Scientist: The target is a DUF1858 domain-containing protein from an unclassified Hydrogenobaculum.

Target sequence: MNAVRISMDMTLVELFSVVPESRNLLMNYGLNKLIEEDVLDVLGDKLSVHGLFKISCVPEEEKYEVWNKIVSLTS

Starting nanobody: QVQLQESGGGLVQPGGSLRLSCAASGSISSMLFMGWYRQPPGKQREWVATILRSGMTFYADSVKGRFAISRDNAKNTVYLQMNDLKPEDTAVYYCNAVSMRGSSWGQGTQVTVSS

Co-folded model of the target and the binder:
């Protein structure tokens, strides 16, 4: 299995197409709010992972912890 | 927790313009996003526009190019500038604000586009 290269500059839709399990890891970092307000379908192909962390004001240390967990899913 | 009050609705002819305001009872700078929805007569509420905390904006296809959402954090107010109004834009318009703690909705303001 070749390693999949991902970055926080990917849109949410792009990330989910490559790493579906990343949805669960991002749920508490603003994704649940996009889903609850029924706007993920319209925003998900435009909003990046970095953008989601930014609007949720996720602390840098926690942002990298979550991102590292997502990266670990690619191997 | 934040209370929202819409204003600026009314009766307007096709092709006209209106500016809706959504005044918040407290700071809006920490909201993940705020937006506008509308409920046309006899239909379900539908999404119109969203402004993110970052300032990025998104629009439903039916209003893109005609409506503009904006925000003034100092006044704790979000706006919807509606241009080139059409009869199908007739609806009650609702403001929404979403934080990590939950969401708030306004009471709605009626917009009627009719000749």
């Amino acid at each position: 299995m070749n390693a999949v290269r991902i970055s926080m500059d990917m849109t949410l839709v792009e990330l989910f197409s490559v790493v579906p399990e990343s949805r669960n890891l991002l749920m508490n970092y603003g994704l649940n709010k996009l889903i609850e307000e029924d706007v993920l379908d319209v925003l998900g192909d435009k909003l990046s992972v970095h953008g989601l962390f930014k609007i949720s004001c996720v602390p840098e240390e926690e942002k990298y912890e979550v991102w590292n967990k997502i990266v670990s899913l690619t191997s | 927790q934040v209370q929202l009050q819409e204003s600026g609705g009314g009766l307007v002819q096709p092709g006209g313009s209106l500016r809706l305001s959504c005044a918040a009872s407290g700071s809006i700078s920490s909201m993940l996003f705020m937006g506008w929805y509308r409920q046309p007569p006899g239909k379900q509420r539908e999404w119109v526009a969203t402004i993110l905390r970052s300032g990025m904006t998104f629009y439903a296809d039916s209003v893109k190019g005609r409506f503009a959402i904006s925000r003034d954090n100092a006044k704790n107010t979000v706006y919807l500038q509606m241009n080139d109004l059409k009869p199908e834009d007739t609806a009650v318009y609702y403001c929404n604000a979403v934080s990590m703690r939950g969401s708030s909705w306004g009471q709605g303001t009626q917009v009627t586009v009719s000749s």

Every structure and binding outcome here is computed rather than measured.

The first round is Ser30Gly in the binder's CDR1, numbering sequentially along each chain. The serine has no stable target contact. What is the expected affinity change?

Colleague: None to speak of, so the starting design remains the current lead. Glycine makes no stable contact either, which may explain the tolerance, although a few contacts shift elsewhere.

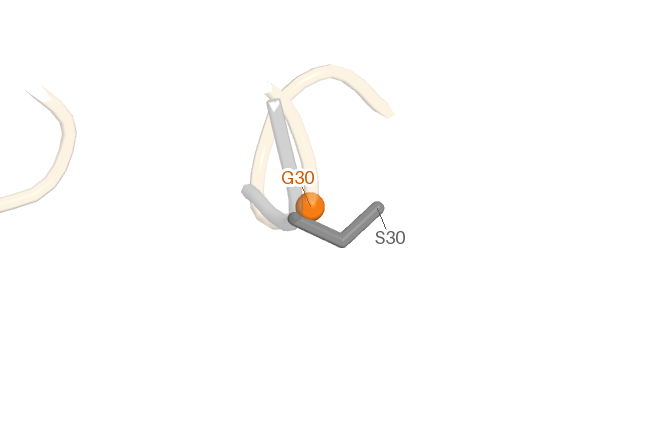
Ser30Gly, with the old residue gray and the new one orange; target residues, blue in close-ups, are too distant to appear. In every panel, a dashed line is a polar contact in that particular model; the text follows the consensus of the predictions, so the two can differ.

Scientist: Ser99 in CDR3 grazes target Lys33. What does Ser99Asp do to binding?

Colleague: It impairs predicted binding. No reliable pose emerges, so the contacts cannot explain why an acid near a lysine fails to help.

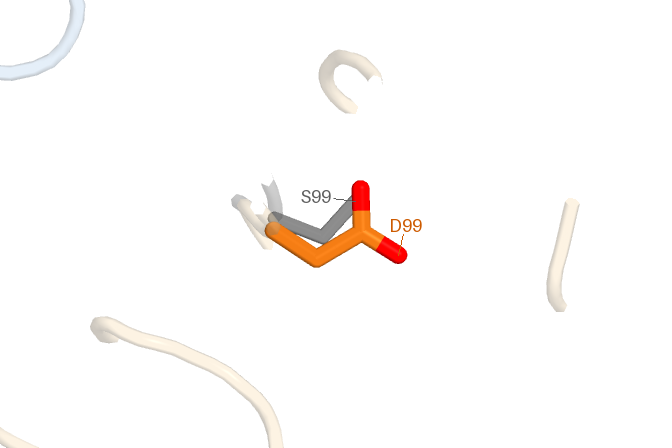
Ser99Asp, with no target residue near enough to draw.

Scientist: Asn96 in CDR3 hydrogen-bonds to target Glu37. Is Asn96Tyr an upgrade or a downgrade?

Colleague: A large predicted downgrade, with no dependable placement of the binder. The ring may be too big for the space where the small amide meets the glutamate.

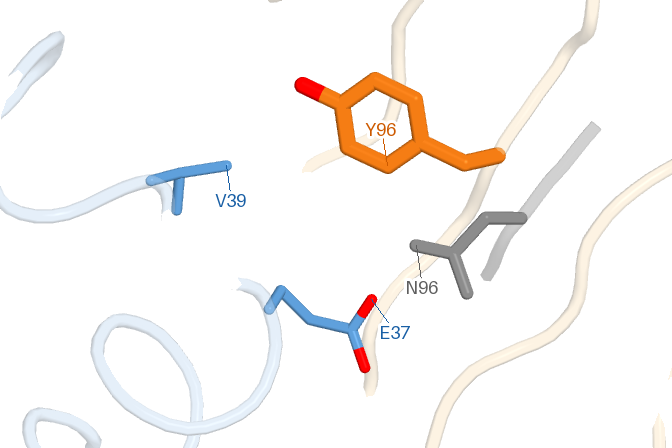
Asn96Tyr beside target Glu37 and Val39.

Scientist: Arg53 in CDR2 rests against target Ile55 and Cys57, while binder Ser99 skims target Lys33. How would Arg53Met with Ser99Gln fare?

Colleague: Likely worse than the current lead, and the modelled pose is uncertain. Methionine keeps a long chain but loses the charged tip, which might matter, though either mutation could be responsible.

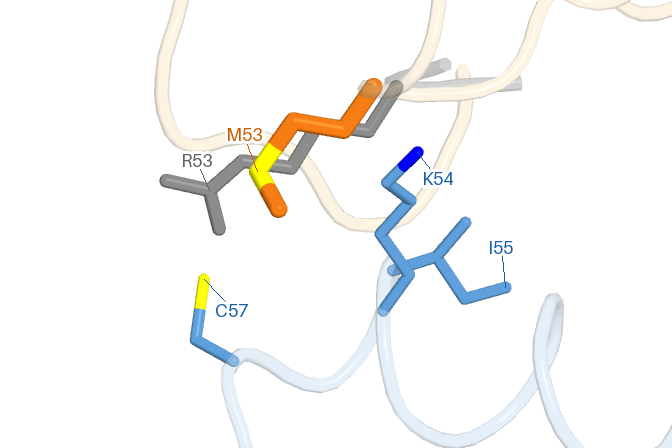
Arg53Met with target Lys54, Ile55 and Cys57.

Scientist: Good or bad for binding: Arg53Phe with Ser103Lys? That replaces the same arginine and a CDR3 serine that brushes target Glu37.

Colleague: Very bad, by prediction, with no convincing pose. A rigid ring may not substitute for flexible arginine, or lysine may be too long despite its complementary charge.

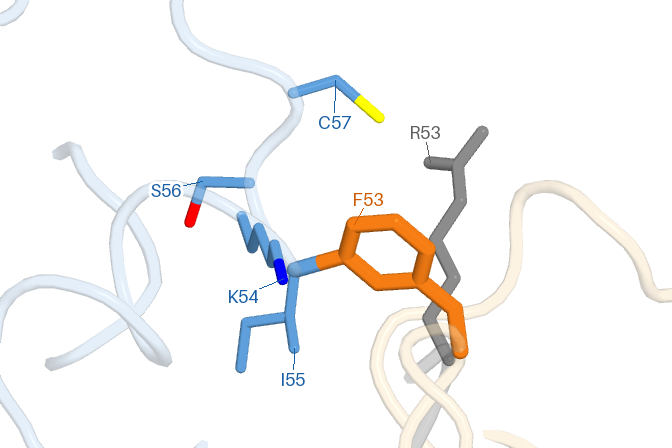
Arg53Phe with target Lys54, Ile55, Ser56 and Cys57.

Scientist: Met100 in CDR3 lightly touches target Asn28, Gly30, Lys33 and Ser56. Is Met100Glu, together with Arg53Tyr beside target Ile55 and Cys57, likely to strengthen binding?

Colleague: No, the pair is predicted to weaken it. The binder finds no clear position, and the effects of the new ring and the charge changes cannot be separated here.

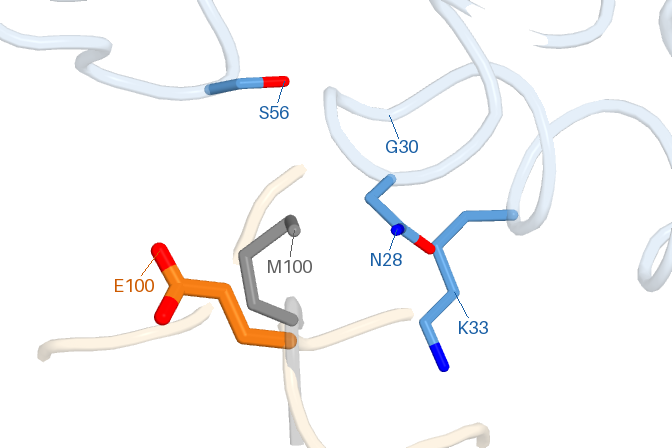
Met100Glu, laid onto the earlier design's pose, with target Asn28, Gly30, Lys33 and Ser56.

Scientist: Back to binder Asn96 and its hydrogen bond to target Glu37. What affinity change is expected for Asn96His?

Colleague: A decrease, without a trustworthy pose. Histidine and tyrosine can both donate hydrogen bonds, so size or geometry seems their shared problem.

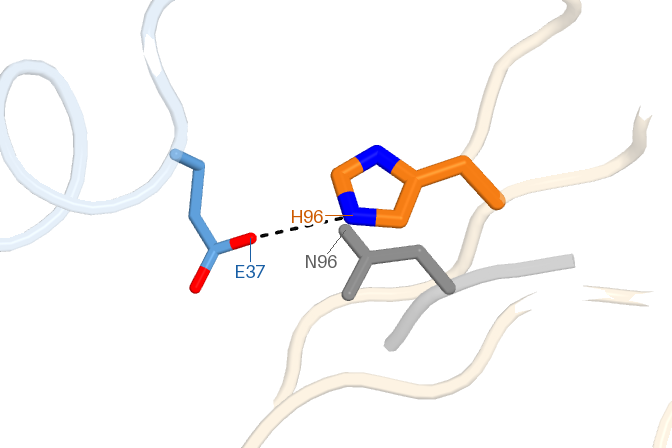
Asn96His beside target Glu37.

Scientist: Phe33 in CDR1 lies against target Lys33, Leu34, Glu37 and Val39, and Ser54 in CDR2 just reaches target Ile55. What do Phe33Val and Ser54Thr do together?

Colleague: They leave predicted binding about unchanged, so neither is kept. Valine meets target Val39 and Leu43, and threonine meets target Lys54. Binder Tyr37 and Asn96 lose their hydrogen bonds to target Glu37, but new packing by binder Leu32, Thr50 and Ser103 may compensate.

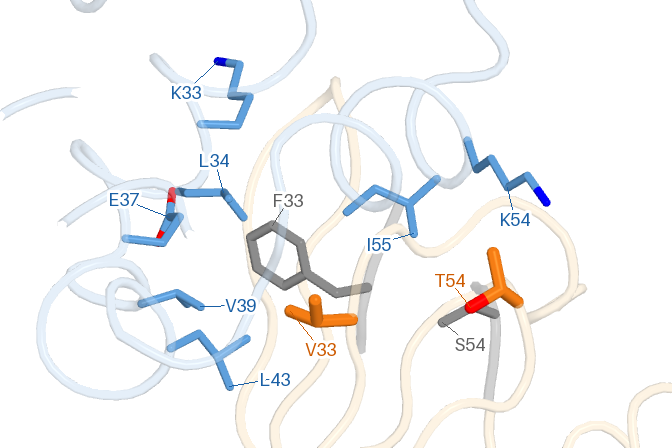
Phe33Val and Ser54Thr with target Lys33, Leu34, Glu37, Val39, Leu43, Lys54 and Ile55.

Scientist: Leu32 in CDR1 contacts target Lys33, as does its neighbour Phe33. Is Leu32Met with Phe33Thr an upgrade or a downgrade?

Colleague: A steep downgrade in the predictions, leaving no credible pose. Small, polar threonine may cover target Leu34 and Val39 poorly, but this round isolates neither mutation.

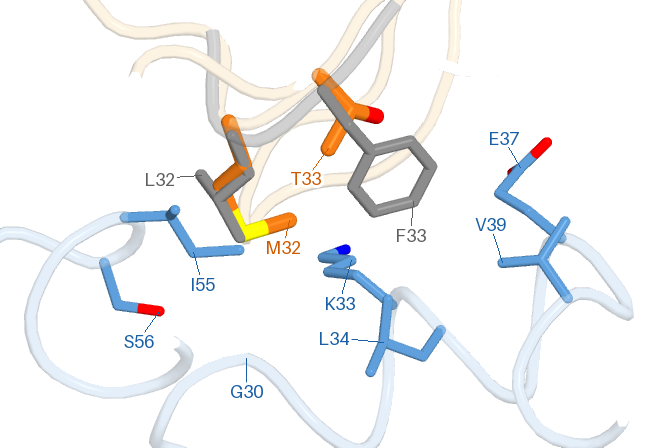
Phe33Thr and Leu32Met, laid onto the earlier design's pose, with target residues including Lys33, Leu34, Glu37 and Val39.

Scientist: Were the binder to carry Arg53Tyr alone, replacing the arginine against target Ile55 and Cys57, how would it fare?

Colleague: Likely worse than the current lead, still the starting design. The computed pose is again unreliable, so tyrosine does harm even without Met100Glu. Arginine's combination of flexibility and a charged tip, which none of its replacements offers, may be what suits this site.

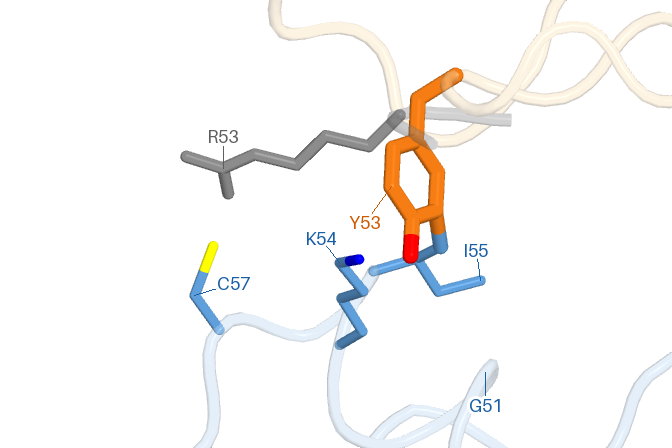
Arg53Tyr with target Gly51, Lys54, Ile55 and Cys57.

Scientist: Phe58 in CDR2 sits against target Leu43 and Lys46. Good or bad for binding: Phe58Val?

Colleague: Good, as modelled, and this variant becomes the current lead. Valine keeps both contacts, and binder Met56 now reaches target Lys46. The smaller side chain probably lets CDR2 settle closer. Binder Asn96 loses its hydrogen bond to target Glu37, so that bond appears dispensable.

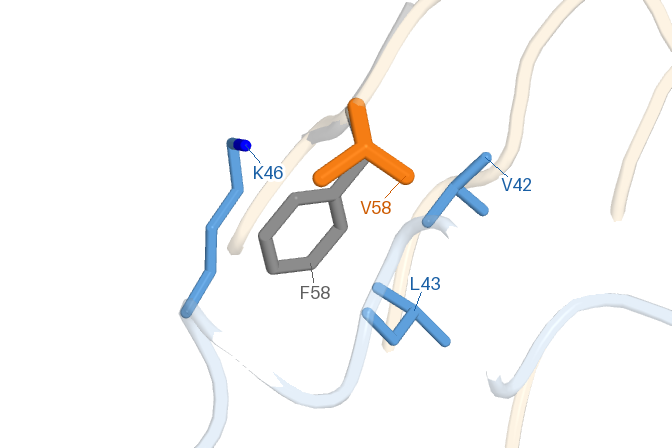
Phe58Val with target Val42, Leu43 and Lys46.

Scientist: Binder Leu32 now touches target Lys33 and Ile55, while Thr50 in CDR2 has no lasting contact. Is Leu32Met with Thr50Ile likely to strengthen binding?

Colleague: Yes, that is the prediction, and both join the current lead. Methionine keeps leucine's contacts and adds target Gly30, while isoleucine reaches target Val39. Binder Arg53 gains a hydrogen bond to the backbone of target Lys54, and binder Met100 settles on target Gly30, though binder Phe33 loses target Lys33. Fuller nonpolar packing is a plausible reason, but neither mutation can take sole credit.

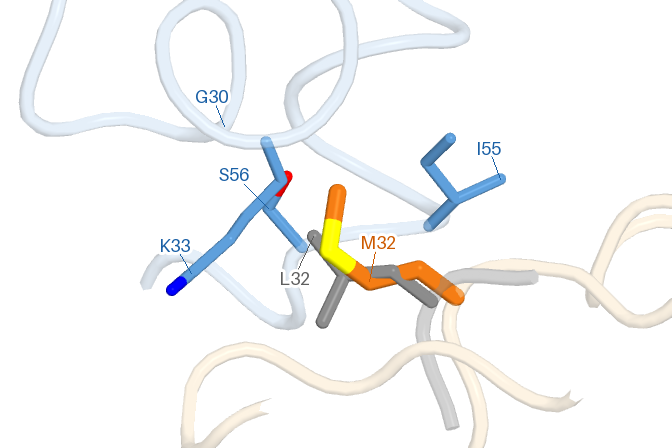
Leu32Met with target Gly30, Lys33, Ile55 and Ser56.

Scientist: Binder Met32 spans target Gly30, Lys33 and Ile55, and binder Ser103 now hydrogen-bonds to target Glu37. What affinity change is expected from Met32Asp with Ser103Lys?

Colleague: A large decrease, with no settled pose. Aspartate would put a charge against a partly nonpolar patch, and lysine may disrupt the serine's short polar link. Either could account for it.

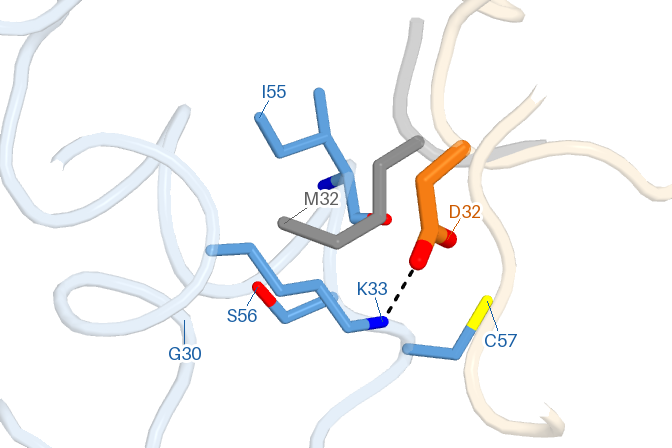
Met32Asp with target Gly30, Lys33, Ile55, Ser56 and Cys57.

Scientist: Binder Phe33 covers target Leu34, Glu37 and Val39, and binder Val58 now meets target Val42, Leu43 and Lys46. What do Phe33Tyr and Val58Phe do to binding?

Colleague: Together they impair modelled binding. Tyrosine retains the same partners, but the restored phenylalanine misses target Val42, and binder Met56 loses target Lys46. That suggests excess bulk at position 58, without clearing the added hydroxyl at 33.

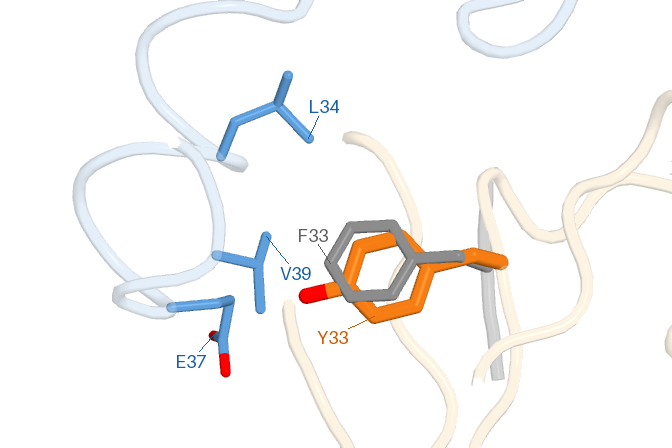
Phe33Tyr with target Leu34, Glu37 and Val39.

Scientist: Is Phe33Ala alone, at that same patch of target Leu34, Glu37 and Val39, an upgrade or a downgrade?

Colleague: A major predicted downgrade. Alanine holds no steady contact, and binder Arg53 loses its backbone hydrogen bond. Binder Asn96 regains its bond to target Glu37, but that does not compensate. Removing the ring probably leaves the hydrophobic patch uncovered, whereas valine earlier could still reach part of it.

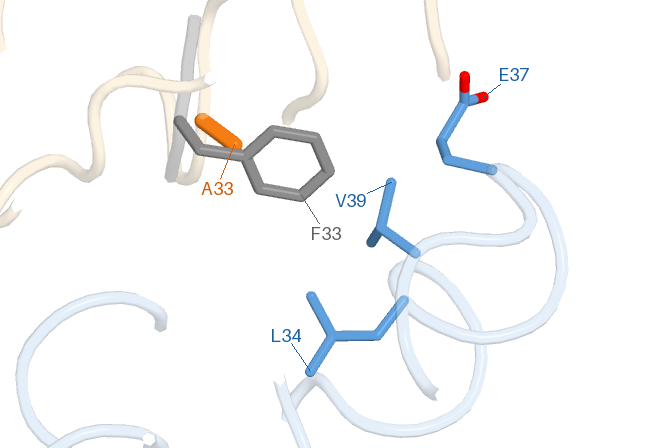
Phe33Ala with target Leu34, Glu37 and Val39.

Scientist: How would Val58Tyr fare, replacing the binder's valine against target Val42, Leu43 and Lys46?

Colleague: It is expected to bind worse than the current lead. Like phenylalanine, tyrosine keeps target Leu43 and Lys46 but misses Val42. Binder Leu52 loses target Leu43, binder Met56 loses target Lys46, and binder Arg53 loses its hydrogen bond. A ring here seems to prop CDR2 away from the surface.

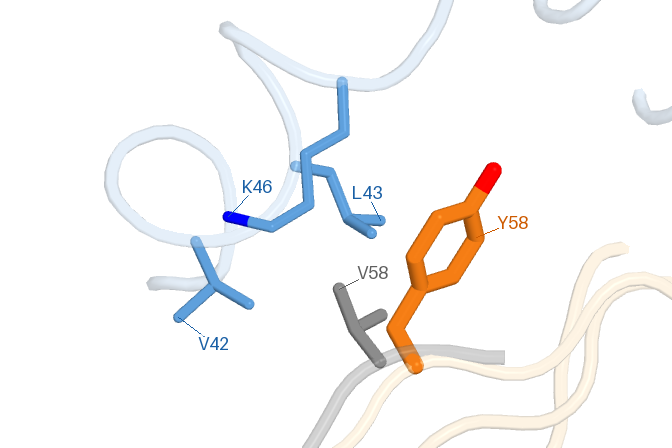
Val58Tyr with target Val42, Leu43 and Lys46.

Scientist: Binder Ser54 grazes target Ile55, and Val98 in CDR3 leans on target Glu37. Good or bad: Ser54Leu with Val98Asn?

Colleague: Very bad for predicted binding. Yet leucine reaches target Gly51, Lys54 and Ile55, and asparagine still touches target Glu37. The contacts do not explain the drop or show which mutation causes it.

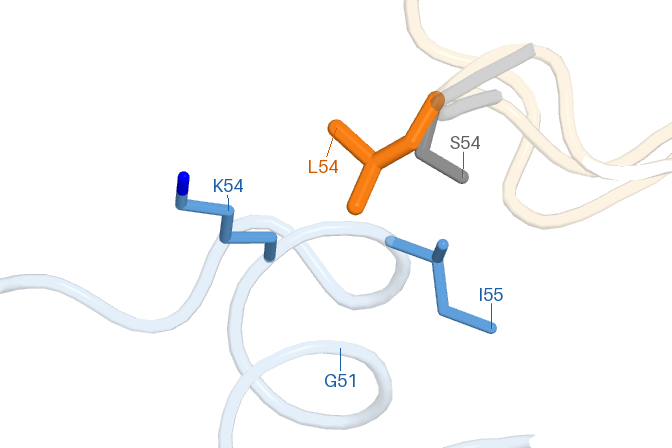
Ser54Leu with target Gly51, Lys54 and Ile55.

Scientist: Is Ser54Ile alone, replacing that serine at the edge of target Ile55, likely to strengthen binding?

Colleague: Yes, computed binding improves, and the mutation is kept. Isoleucine nestles against target Lys54 and Ile55. Its branched hydrocarbon probably suits the lysine's nonpolar stem and the neighbouring isoleucine better than a small hydroxyl does.

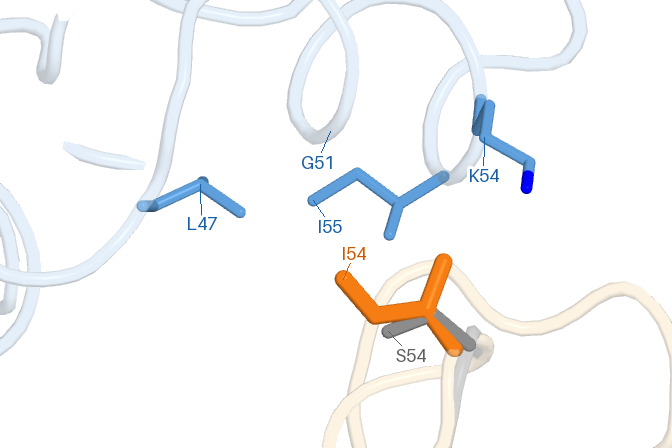
Ser54Ile with target Leu47, Gly51, Lys54 and Ile55.

Scientist: Which design ranks best overall?

Colleague: The one carrying Leu32Met, Thr50Ile, Ser54Ile and Phe58Val. It is predicted to bind far better than the start, with a confidently modelled interface.

Its sequence: QVQLQESGGGLVQPGGSLRLSCAASGSISSMMFMGWYRQPPGKQREWVAIILRIGMTVYADSVKGRFAISRDNAKNTVYLQMNDLKPEDTAVYYCNAVSMRGSSWGQGTQVTVSS

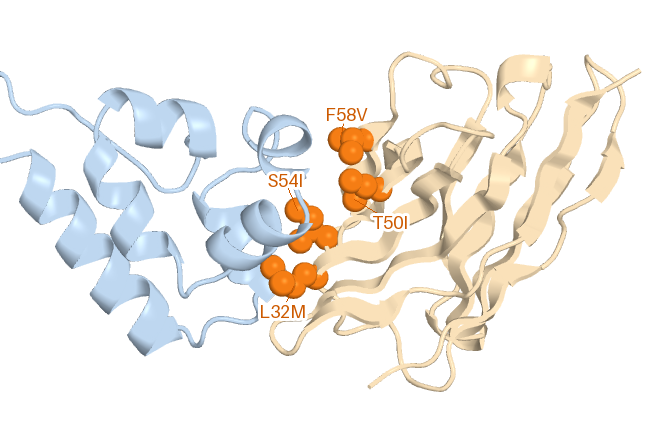
The whole final complex, with the target pale blue, the binder pale orange and the side chains that differ from the start as orange spheres.

Scientist: What does this target want from a binder?

Colleague: The predictions favor nonpolar side chains sized to fit its helices. In CDR1, that means Phe33 over target Leu34, Glu37 and Val39, and Met32 across target Gly30, Lys33 and Ile55. In CDR2, they favor aliphatic residues: Ile50 on target Val39, Ile54 on target Lys54 and Ile55, and compact Val58 on target Val42, Leu43 and Lys46. Met32 and Ile50 are supported only as a pair. Binder Trp47, Leu52, Met56, Val98 and Met100 complete the packing.

They also favor keeping two polar anchors on the binder: Arg53, bonded to the backbone of target Lys54, and Ser103, bonded to target Glu37.

They argue against rings at binder positions 58 and 96, tyrosine at 53, alanine at 33 and aspartate at 99. Binder Asp32, Thr33, Asn98 and Lys103 are suspect too, though each appears only alongside another mutation.